Designing a minibinder against a DUF2325 domain

The surface this binder covers belongs to a DUF2325 domain-containing protein from Bacillota. It combines hydrophobic methionine, isoleucine and leucine side chains on helices with charged neighbors and largely polar loops. The binder is a 93-residue minibinder that meets this surface with its third and fourth helices. All structures and binding outcomes here are computational estimates, and none has been measured.

Target sequence: MSVVIIGGHERMERIYKDTGKKHGCKVKVFTKMQGNLMKRIGNPDYIVTFTDVVSHKLLDMTMKISRKKNIPNLRCHNSSLQALENALMEVKSNAKVNSLKKNQI

Starting binder: HEEGEEDEEAADAALVALLEAAIARRAHLRSMRRRLRRIIRRIVRLLRRVPSKLNRRAYRRVIRDAVRESPNSGGSLYSFLRQVLRSVRGDLQ

Folding the sequences together gives this model.
């Protein structure tokens, strides 16, 4: 399962990635607005956005990408490690439900 | 039994000692010593209230690495520690 994390502090990126790995997720992290973000984000299964630590430009572009590519985005109002763990558990639960819906005729 | 609590007290004291050693060695950190001391003490005090033992260890590791890396200025280290404090506070809820 692939997850893109948007926001947070750049020095905490390693911890965000490690936390995702512990929960069975392949994680990319973008803490700053970057050129060609649409391509760099790719097509992850889910986006998690830290709304307490994110620039307006990064947030706005992430929302545009999420809508355009139809990628679910979970907003996380705390950038804490427990909040990330809770968000990843929710993401994994929601992905399972979506998979079941696709298999139903 | 209070196993683990004594280990964590030692780990917290080690972080404070690491910061003090860095302040003693680096002029740029000395200019920020009051703010650095205040914020590290607040972080370690609040860490005891973080429920997850693994997350408490993760916070200590990232603090240790940041102090050892010794960013170019005390302001950069202080800014990072403020982000750690915000994260720790979020875990108390």
């Amino acid at each position: 399962m692939s997850v893109v994390i948007i926001g947070g502090h750049e020095r905490m990126e390693r911890i965000y990635k490690d936390t995702g790995k512990k929960h069975g997720c392949k994680v990319k992290v973008f803490t700053k607005m970057q050129g060609n973000l649409m391509k760099r984000i790719g097509n992850p299964d889910y986006i998690v956005t830290f709304t307490d630590v994110v620039s307006h430009k990064l947030l706005d572009m992430t929302m545009k990408i999420s809508r355009k590519k139809n990628i679910p985005n979970l907003r996380c109002h705390n950038s804490s490690l427990q909040a990330l763990e809770n968000a990843l558990m929710e993401v994994k639960s929601n992905a399972k439900v979506n998979s079941l819906k696709k298999n139903q005729i | 039994h209070e196993e683990g609590e004594e280990d964590e007290e030692a780990a917290d004291a080690a972080l404070v000692a690491l910061l003090e050693a860095a302040i003693a060695r680096r002029a740029h950190l000395r200019s920020m010593r009051r703010r650095l001391r205040r914020i590290i003490r607040r972080i370690v005090r609040l860490l005891r209230r973080v429920p997850s033992k693994l997350n408490r260890r993760a916070y200590r590791r990232v603090i240790r690495d940041a102090v050892r890396e010794s960013p170019n200025s005390g302001g950069s280290l202080y800014s990072f520690l403020r982000q750690v404090l915000r994260s720790v506070r979020g875990d108390l809820q």

On binder helix 3, Asn55 and Tyr59 lie against target Leu81, and Val62 rests on target Ile15. On helix 4, Phe80 meets target Arg11, Gln83 meets target His9, and Arg86 and Asp91 supply hydrogen bonds. Each variant is made from the best design so far, called the template, and is compared with it. Mutations, always in the binder, carry forward only when the variant outranks the template.

The first variant combines E69K and D91S. Loop residue Glu69 grazes target Arg11, while Asp91 hydrogen-bonds to target Ser80 and the backbone of Leu81 and Gln82. The pair is predicted to bind worse, and no reliable bound arrangement emerges. Serine may be too short to replace the aspartate, and lysine may repel the target arginine.

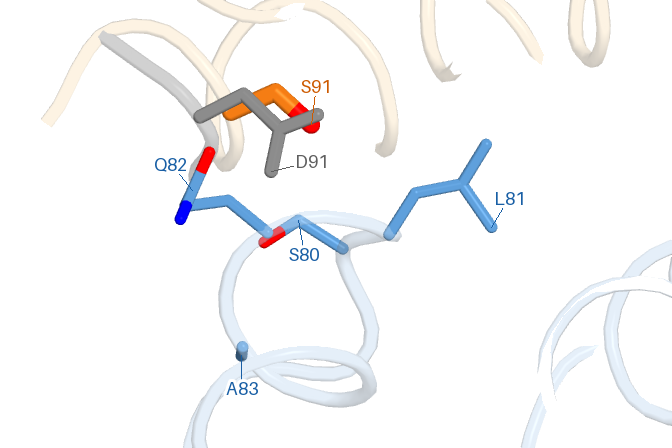
D91S beside target Ser80 to Ala83, with the old side chain gray, the new one orange and target residues blue. Throughout, dashed lines are the polar contacts of just the one model drawn; some don't hold up in repeat predictions, and the text doesn't count them.

S76P replaces a helix 4 serine that lightly touches target Arg11, and D91N turns the hydrogen-bonding aspartate into an amide. This variant is inferior by the score, with an uncertain placement. Asparagine keeps the shape of aspartate but loses its charge, and proline can distort a helix, so either could be responsible.

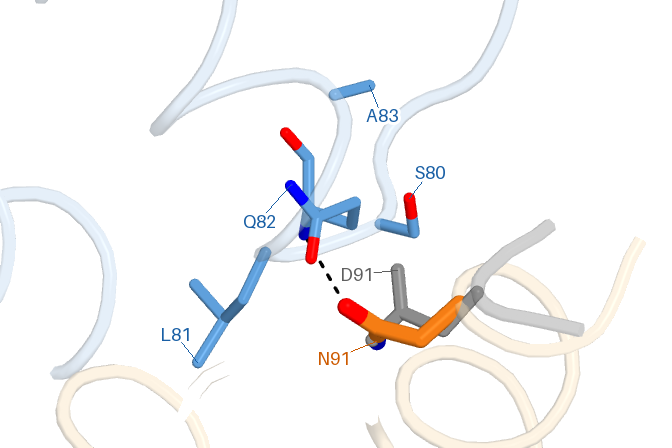
D91N with target Ser80, Leu81, Gln82 and Ala83.

Next, D91E accompanies N55M, which removes an asparagine that hydrogen-bonds to target Glu85. Predicted binding is weaker, and the complex cannot be modelled with confidence. Glutamate preserves the charge at 91 but may overshoot its partners, while methionine is a poor substitute for a hydrogen-bond donor.

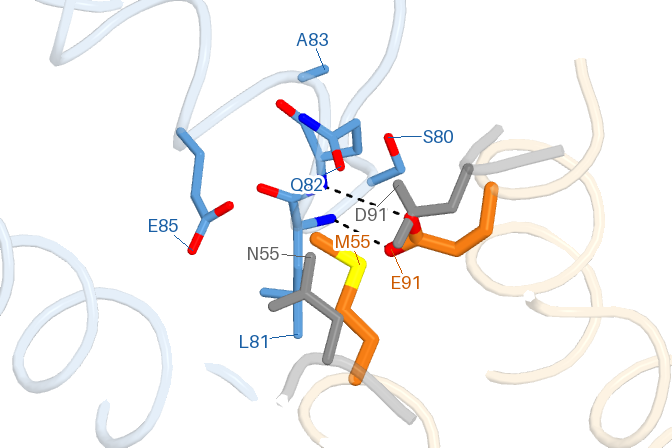
D91E and N55M with target Ser80 to Ala83 and Glu85.

D91N returns with P71N, at a loop proline that has no lasting target contact. The variant is predicted to bind worse and has no dependable pose. Since only Asp91 holds the target, its replacement is the likelier cause, though a loosened loop could contribute.

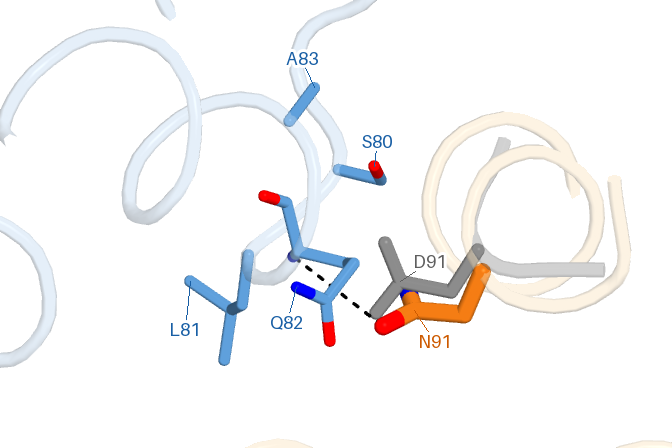
D91N shown against target residues Ser80 to Ala83.

R86K changes a helix 4 arginine that hydrogen-bonds to the backbone of target Asp52. Predicted binding is about the same. Lysine only brushes Asp52, and elsewhere binder Arg61 comes near the like-charged target Arg14. Either the hydrogen bond is worth little or the retained positive charge is enough.

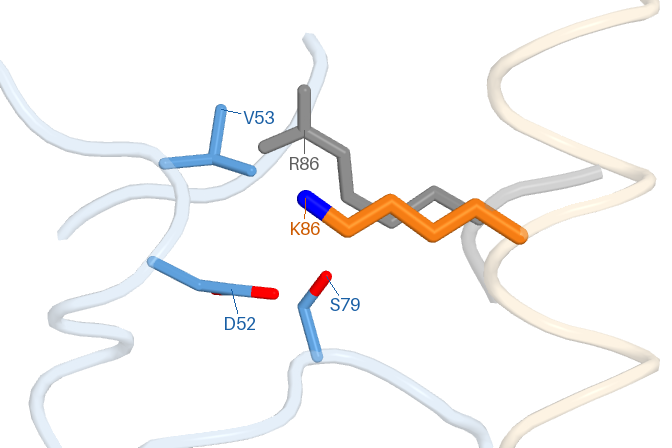
R86K with target Asp52, Val53 and Ser79.

R86T replaces that same backbone-binding arginine with a short, neutral residue. By the score, the variant is level with the template. Threonine makes no persistent target contact, and binder Arg61 again approaches target Arg14. The charge at 86 therefore also looks dispensable.

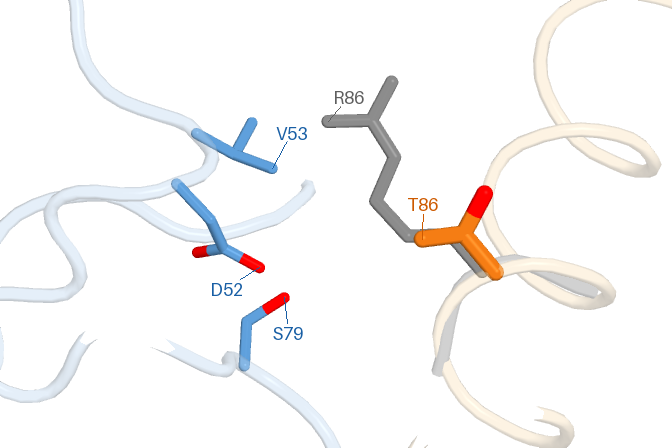
R86T with target Asp52, Val53 and Ser79.

S87Q and D91Q put two glutamines on helix 4, replacing the hydrogen-bonding aspartate and a serine that skims target Met12, Ser79, Ser80 and Leu81. The result is inferior by the score, and its docking is uncertain. Glutamine may crowd the space at 87, and at 91 it changes both reach and charge.

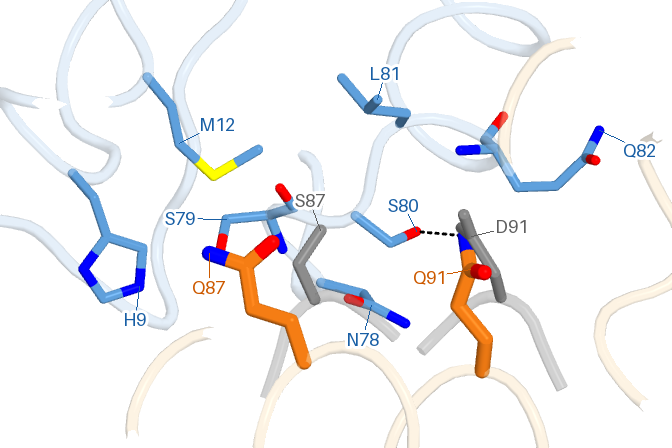
D91Q and S87Q with target His9, Met12 and Asn78 to Gln82.

A58P alters a helix 3 alanine in faint contact with target Ile15 and Leu81, while R86I removes the arginine that reaches target Asp52. Together they are predicted to bind more weakly, without a trustworthy pose. Given the tolerance at 86, proline is the stronger suspect, because it lacks the backbone NH that a helix uses for hydrogen bonding.

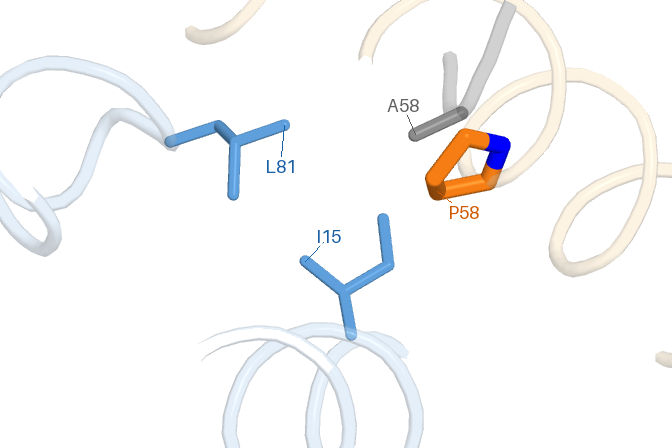
A58P with target Ile15 and Leu81.

N55T and Y59I change two residues lying against target Leu81, of which the tyrosine also hydrogen-bonds to that leucine's backbone. This variant is predicted to bind worse, and its contacts cannot be assigned reliably. Isoleucine has no hydroxyl to offer, and both new side chains branch close to the backbone, which may suit helix 3 poorly.

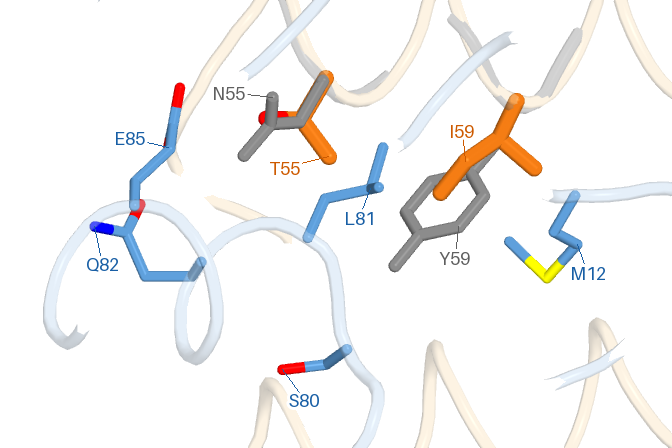
N55T and Y59I laid onto the earlier design's pose, with target Met12, Ser80, Leu81, Gln82 and Glu85.

S52F enlarges a loop serine that just reaches target Gln82. The variant proves inferior by the score, with no convincing bound position. The ring might crowd the interface edge or reshape the loop, but the slight original contact does not explain the loss.

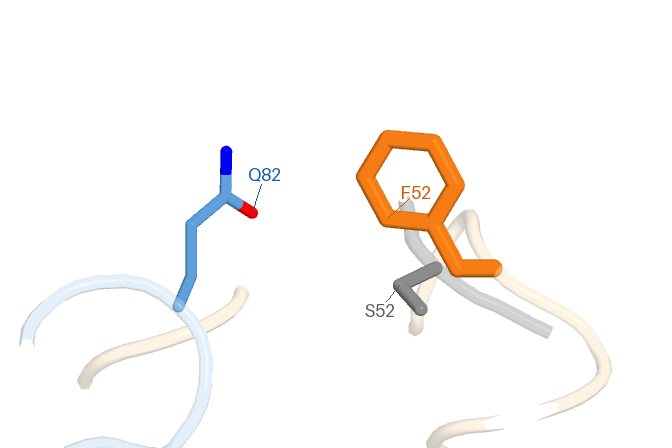
S52F with target Gln82.

P71V changes only the loop proline, which makes no regular contact with the target. Predicted binding is essentially unchanged. Valine also stays clear, while binder Arg86 gains a salt bridge to target Asp52 and binder Arg61 nears target Arg14. Proline seems unnecessary here, adding to the suspicion that D91N caused the loss when paired with P71N.

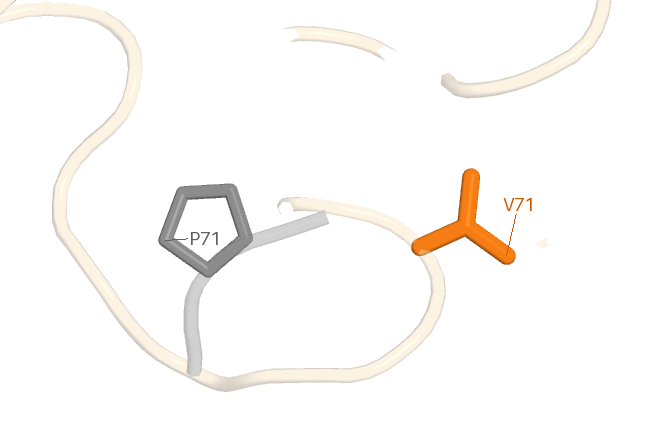
P71V with the old binder laid onto the new pose and no target residue close enough to draw.

Y59L and D91L put leucines in place of two residues that hydrogen-bond to the backbone of target Leu81. The design is predicted to bind more weakly, and its placement is unresolved. Leucine side chains cannot form such bonds, so polar target groups may be left without partners.

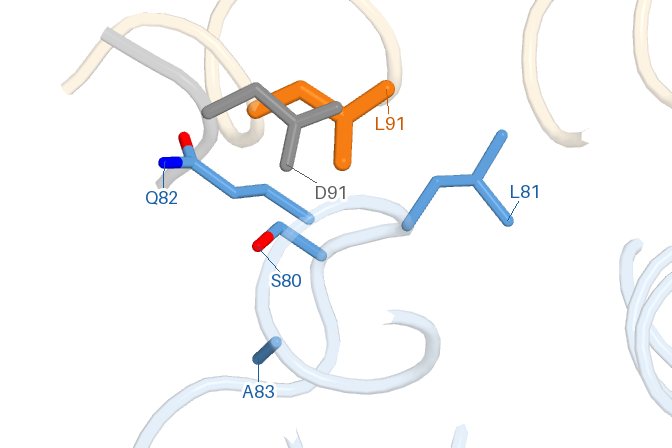
D91L with target Ser80, Leu81, Gln82 and Ala83.

N55F and D91Q replace the binder's hydrogen-bond partners for target Glu85 and Ser80, respectively. By the score this pair is inferior, and it yields no reliable complex. Phenylalanine cannot donate a hydrogen bond to the glutamate, although its effect cannot be separated from the loss of Asp91.

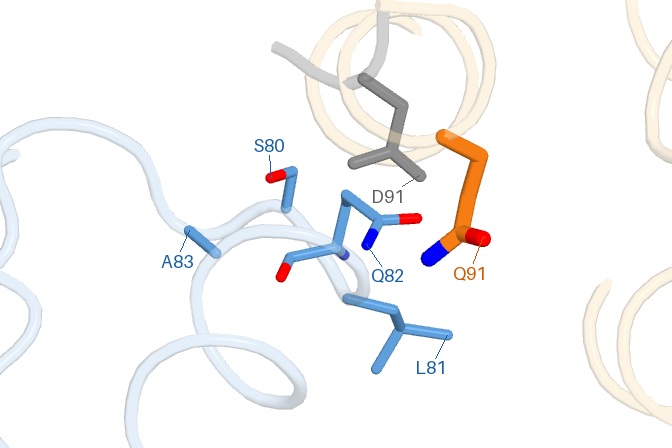
D91Q with target Ser80, Leu81, Gln82 and Ala83.

R86A trims the arginine that bonds to target Asp52 down to a methyl group. The variant is predicted to bind about as well as the template, which is still the starting design. Alanine has no steady contact with the target. Together with lysine and threonine, it suggests that this hydrogen bond adds little.

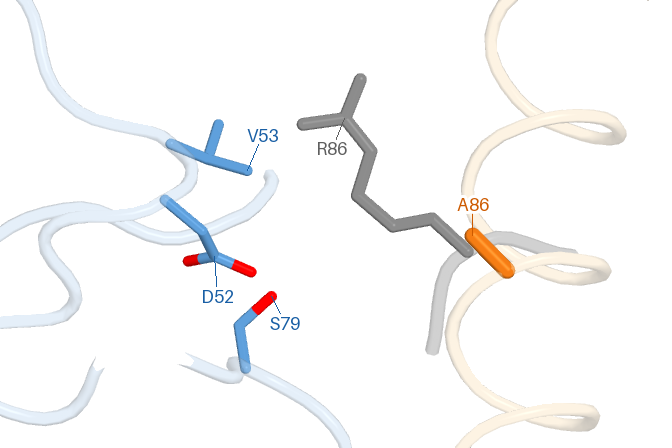
R86A with target Asp52, Val53 and Ser79.

N55H and E69D change the asparagine touching target Leu81 and Glu85 and the glutamate grazing target Arg11. This variant is predicted to bind far better and becomes the template. His55 keeps the hydrogen bond to target Glu85 while packing against Leu81, Gln82 and Glu85. Asp69 forms a salt bridge with target Arg11, and binder Val62 and Ala66 gain contacts with target Met12 and Arg11, respectively. Histidine probably helps by adding a ring that can still hydrogen-bond, and the shorter acid may position its charge better. Neither mutation can be credited alone.

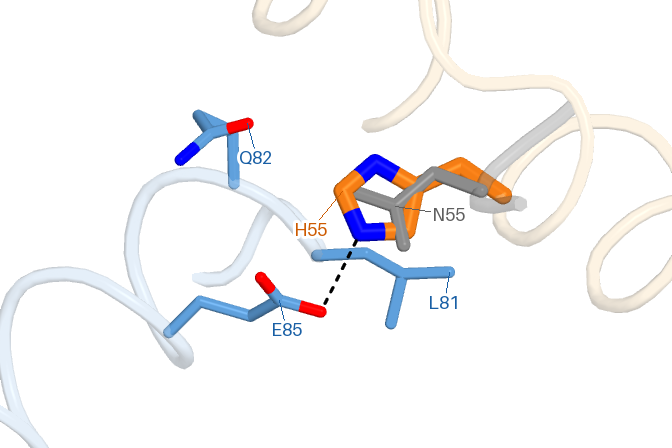
N55H with target Leu81, Gln82 and Glu85.

On this template, N72I and G75R alter a loop asparagine and a helix 4 glycine, neither in steady contact with the target. The variant is superior by the score, so both mutations carry forward. Ile72 only brushes target Arg11, Arg75 makes no lasting contact, and binder Ala66 loses its packing against Arg11. These contacts do not explain the gain, though replacing a flexible glycine may steady the helix.

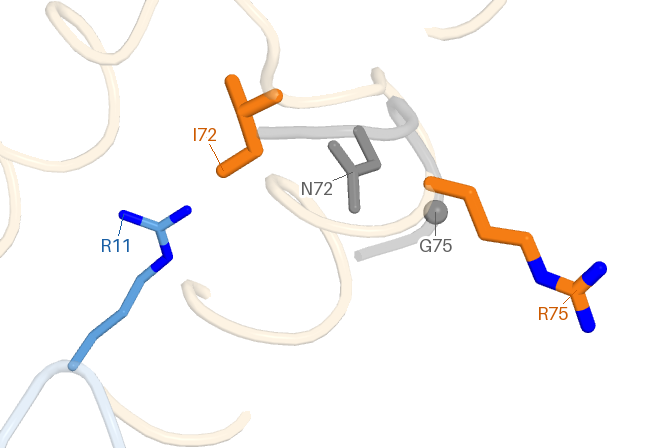
N72I and G75R with target Arg11.

Q83F replaces a helix 4 glutamine that now rests on target His9 and Val53. The design is predicted to bind more tightly and takes over as the template. Phe83 retains both contacts and adds target Met12, while binder Ala66 again meets target Arg11. An aromatic ring probably fits this partly hydrophobic patch more fully than a polar amide does.

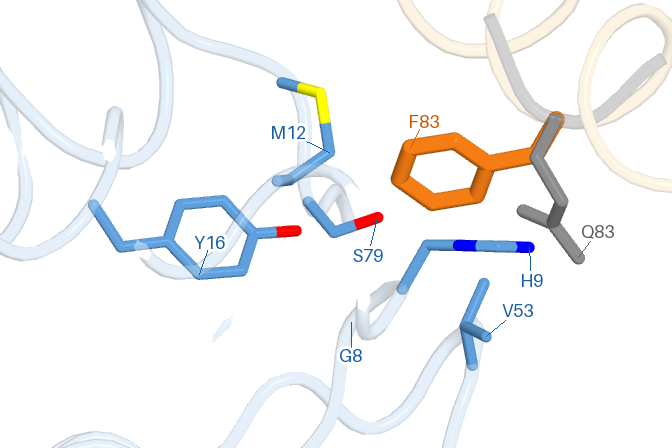
Q83F with target Gly8, His9, Met12, Tyr16, Val53 and Ser79.

Y59F removes the hydroxyl that bonds to the backbone of target Leu81, and F80M replaces a ring lying across target His9, Arg11 and Met12. Binding is predicted to be worse, so neither is kept. Phe59 still touches Leu81 but lacks the hydrogen bond, and Met80 keeps His9 and Arg11 but loses Met12. Binder Val62 gains contact with target Arg11, while binder Ser87 stops packing against target Ser80. The missing hydrogen bond, the reduced packing or both could account for the decline.

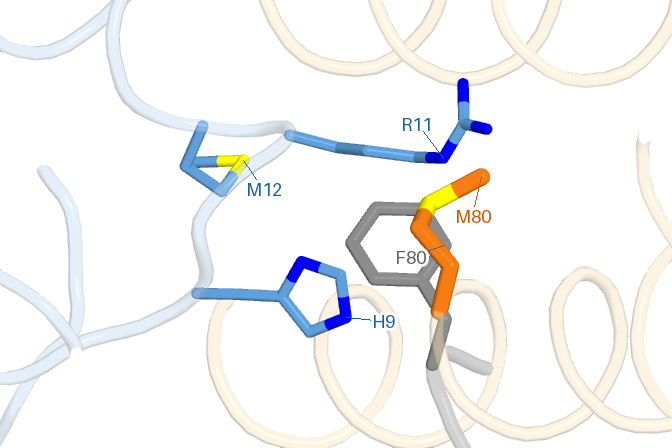
F80M with target His9, Arg11 and Met12.

H55R exchanges the histidine nestled against target Leu81, Gln82 and Glu85 for a longer, positively charged residue. The variant is predicted to bind far more weakly and is set aside. Although arginine could in principle pair with Glu85, it makes no stable target contact. The binder shifts, and its Ser87 loses contact with target Ser80. The compact ring's fit appears to matter more than an opposite charge.

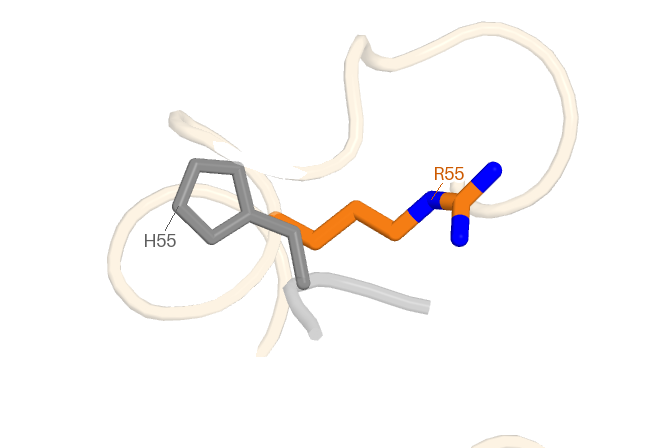
H55R with the old binder laid onto the new pose and no target residue near enough to draw.

The best design overall carries N55H, E69D, N72I, G75R and Q83F. It is predicted to bind far better than the starting binder, and its interface is modelled with confidence.

Final binder: HEEGEEDEEAADAALVALLEAAIARRAHLRSMRRRLRRIIRRIVRLLRRVPSKLHRRAYRRVIRDAVRDSPISGRSLYSFLRFVLRSVRGDLQ

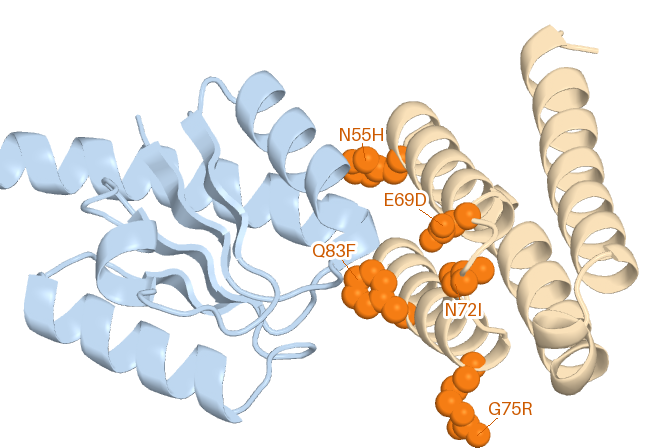
The whole final complex, with the target pale blue, the binder pale orange and side chains that differ from the start as orange spheres.

Around target Ser80 to Glu85, the predictions favor closely fitted polar side chains. Binder position 55 does best with histidine, which both packs and hydrogen-bonds, and position 59 with tyrosine, whose hydroxyl reaches the target backbone. Position 91 appears to need the short, charged aspartate. Every variant replacing Tyr59 or Asp91 fares worse, although each also carries a second mutation.

Over target His9, Met12, Ile15 and Val53, the predictions favor hydrophobic cover, with phenylalanines at binder positions 80 and 83 and the smaller Ala58 and Val62 alongside. Target Arg11 is met by a salt bridge from binder Asp69 and packing from Ala66 and Phe80, while the small binder Ser87 fits against target Ser80. Binder Ile72 and Arg75 are favored as a pair despite little direct contact, and position 86 tolerates varied side chains. The clearest changes to avoid are arginine at 55 and phenylalanine at binder position 52. Paired mutations also argue against prolines in the contacting helices and against giving up the hydrogen bonds at 55, 59 and 91.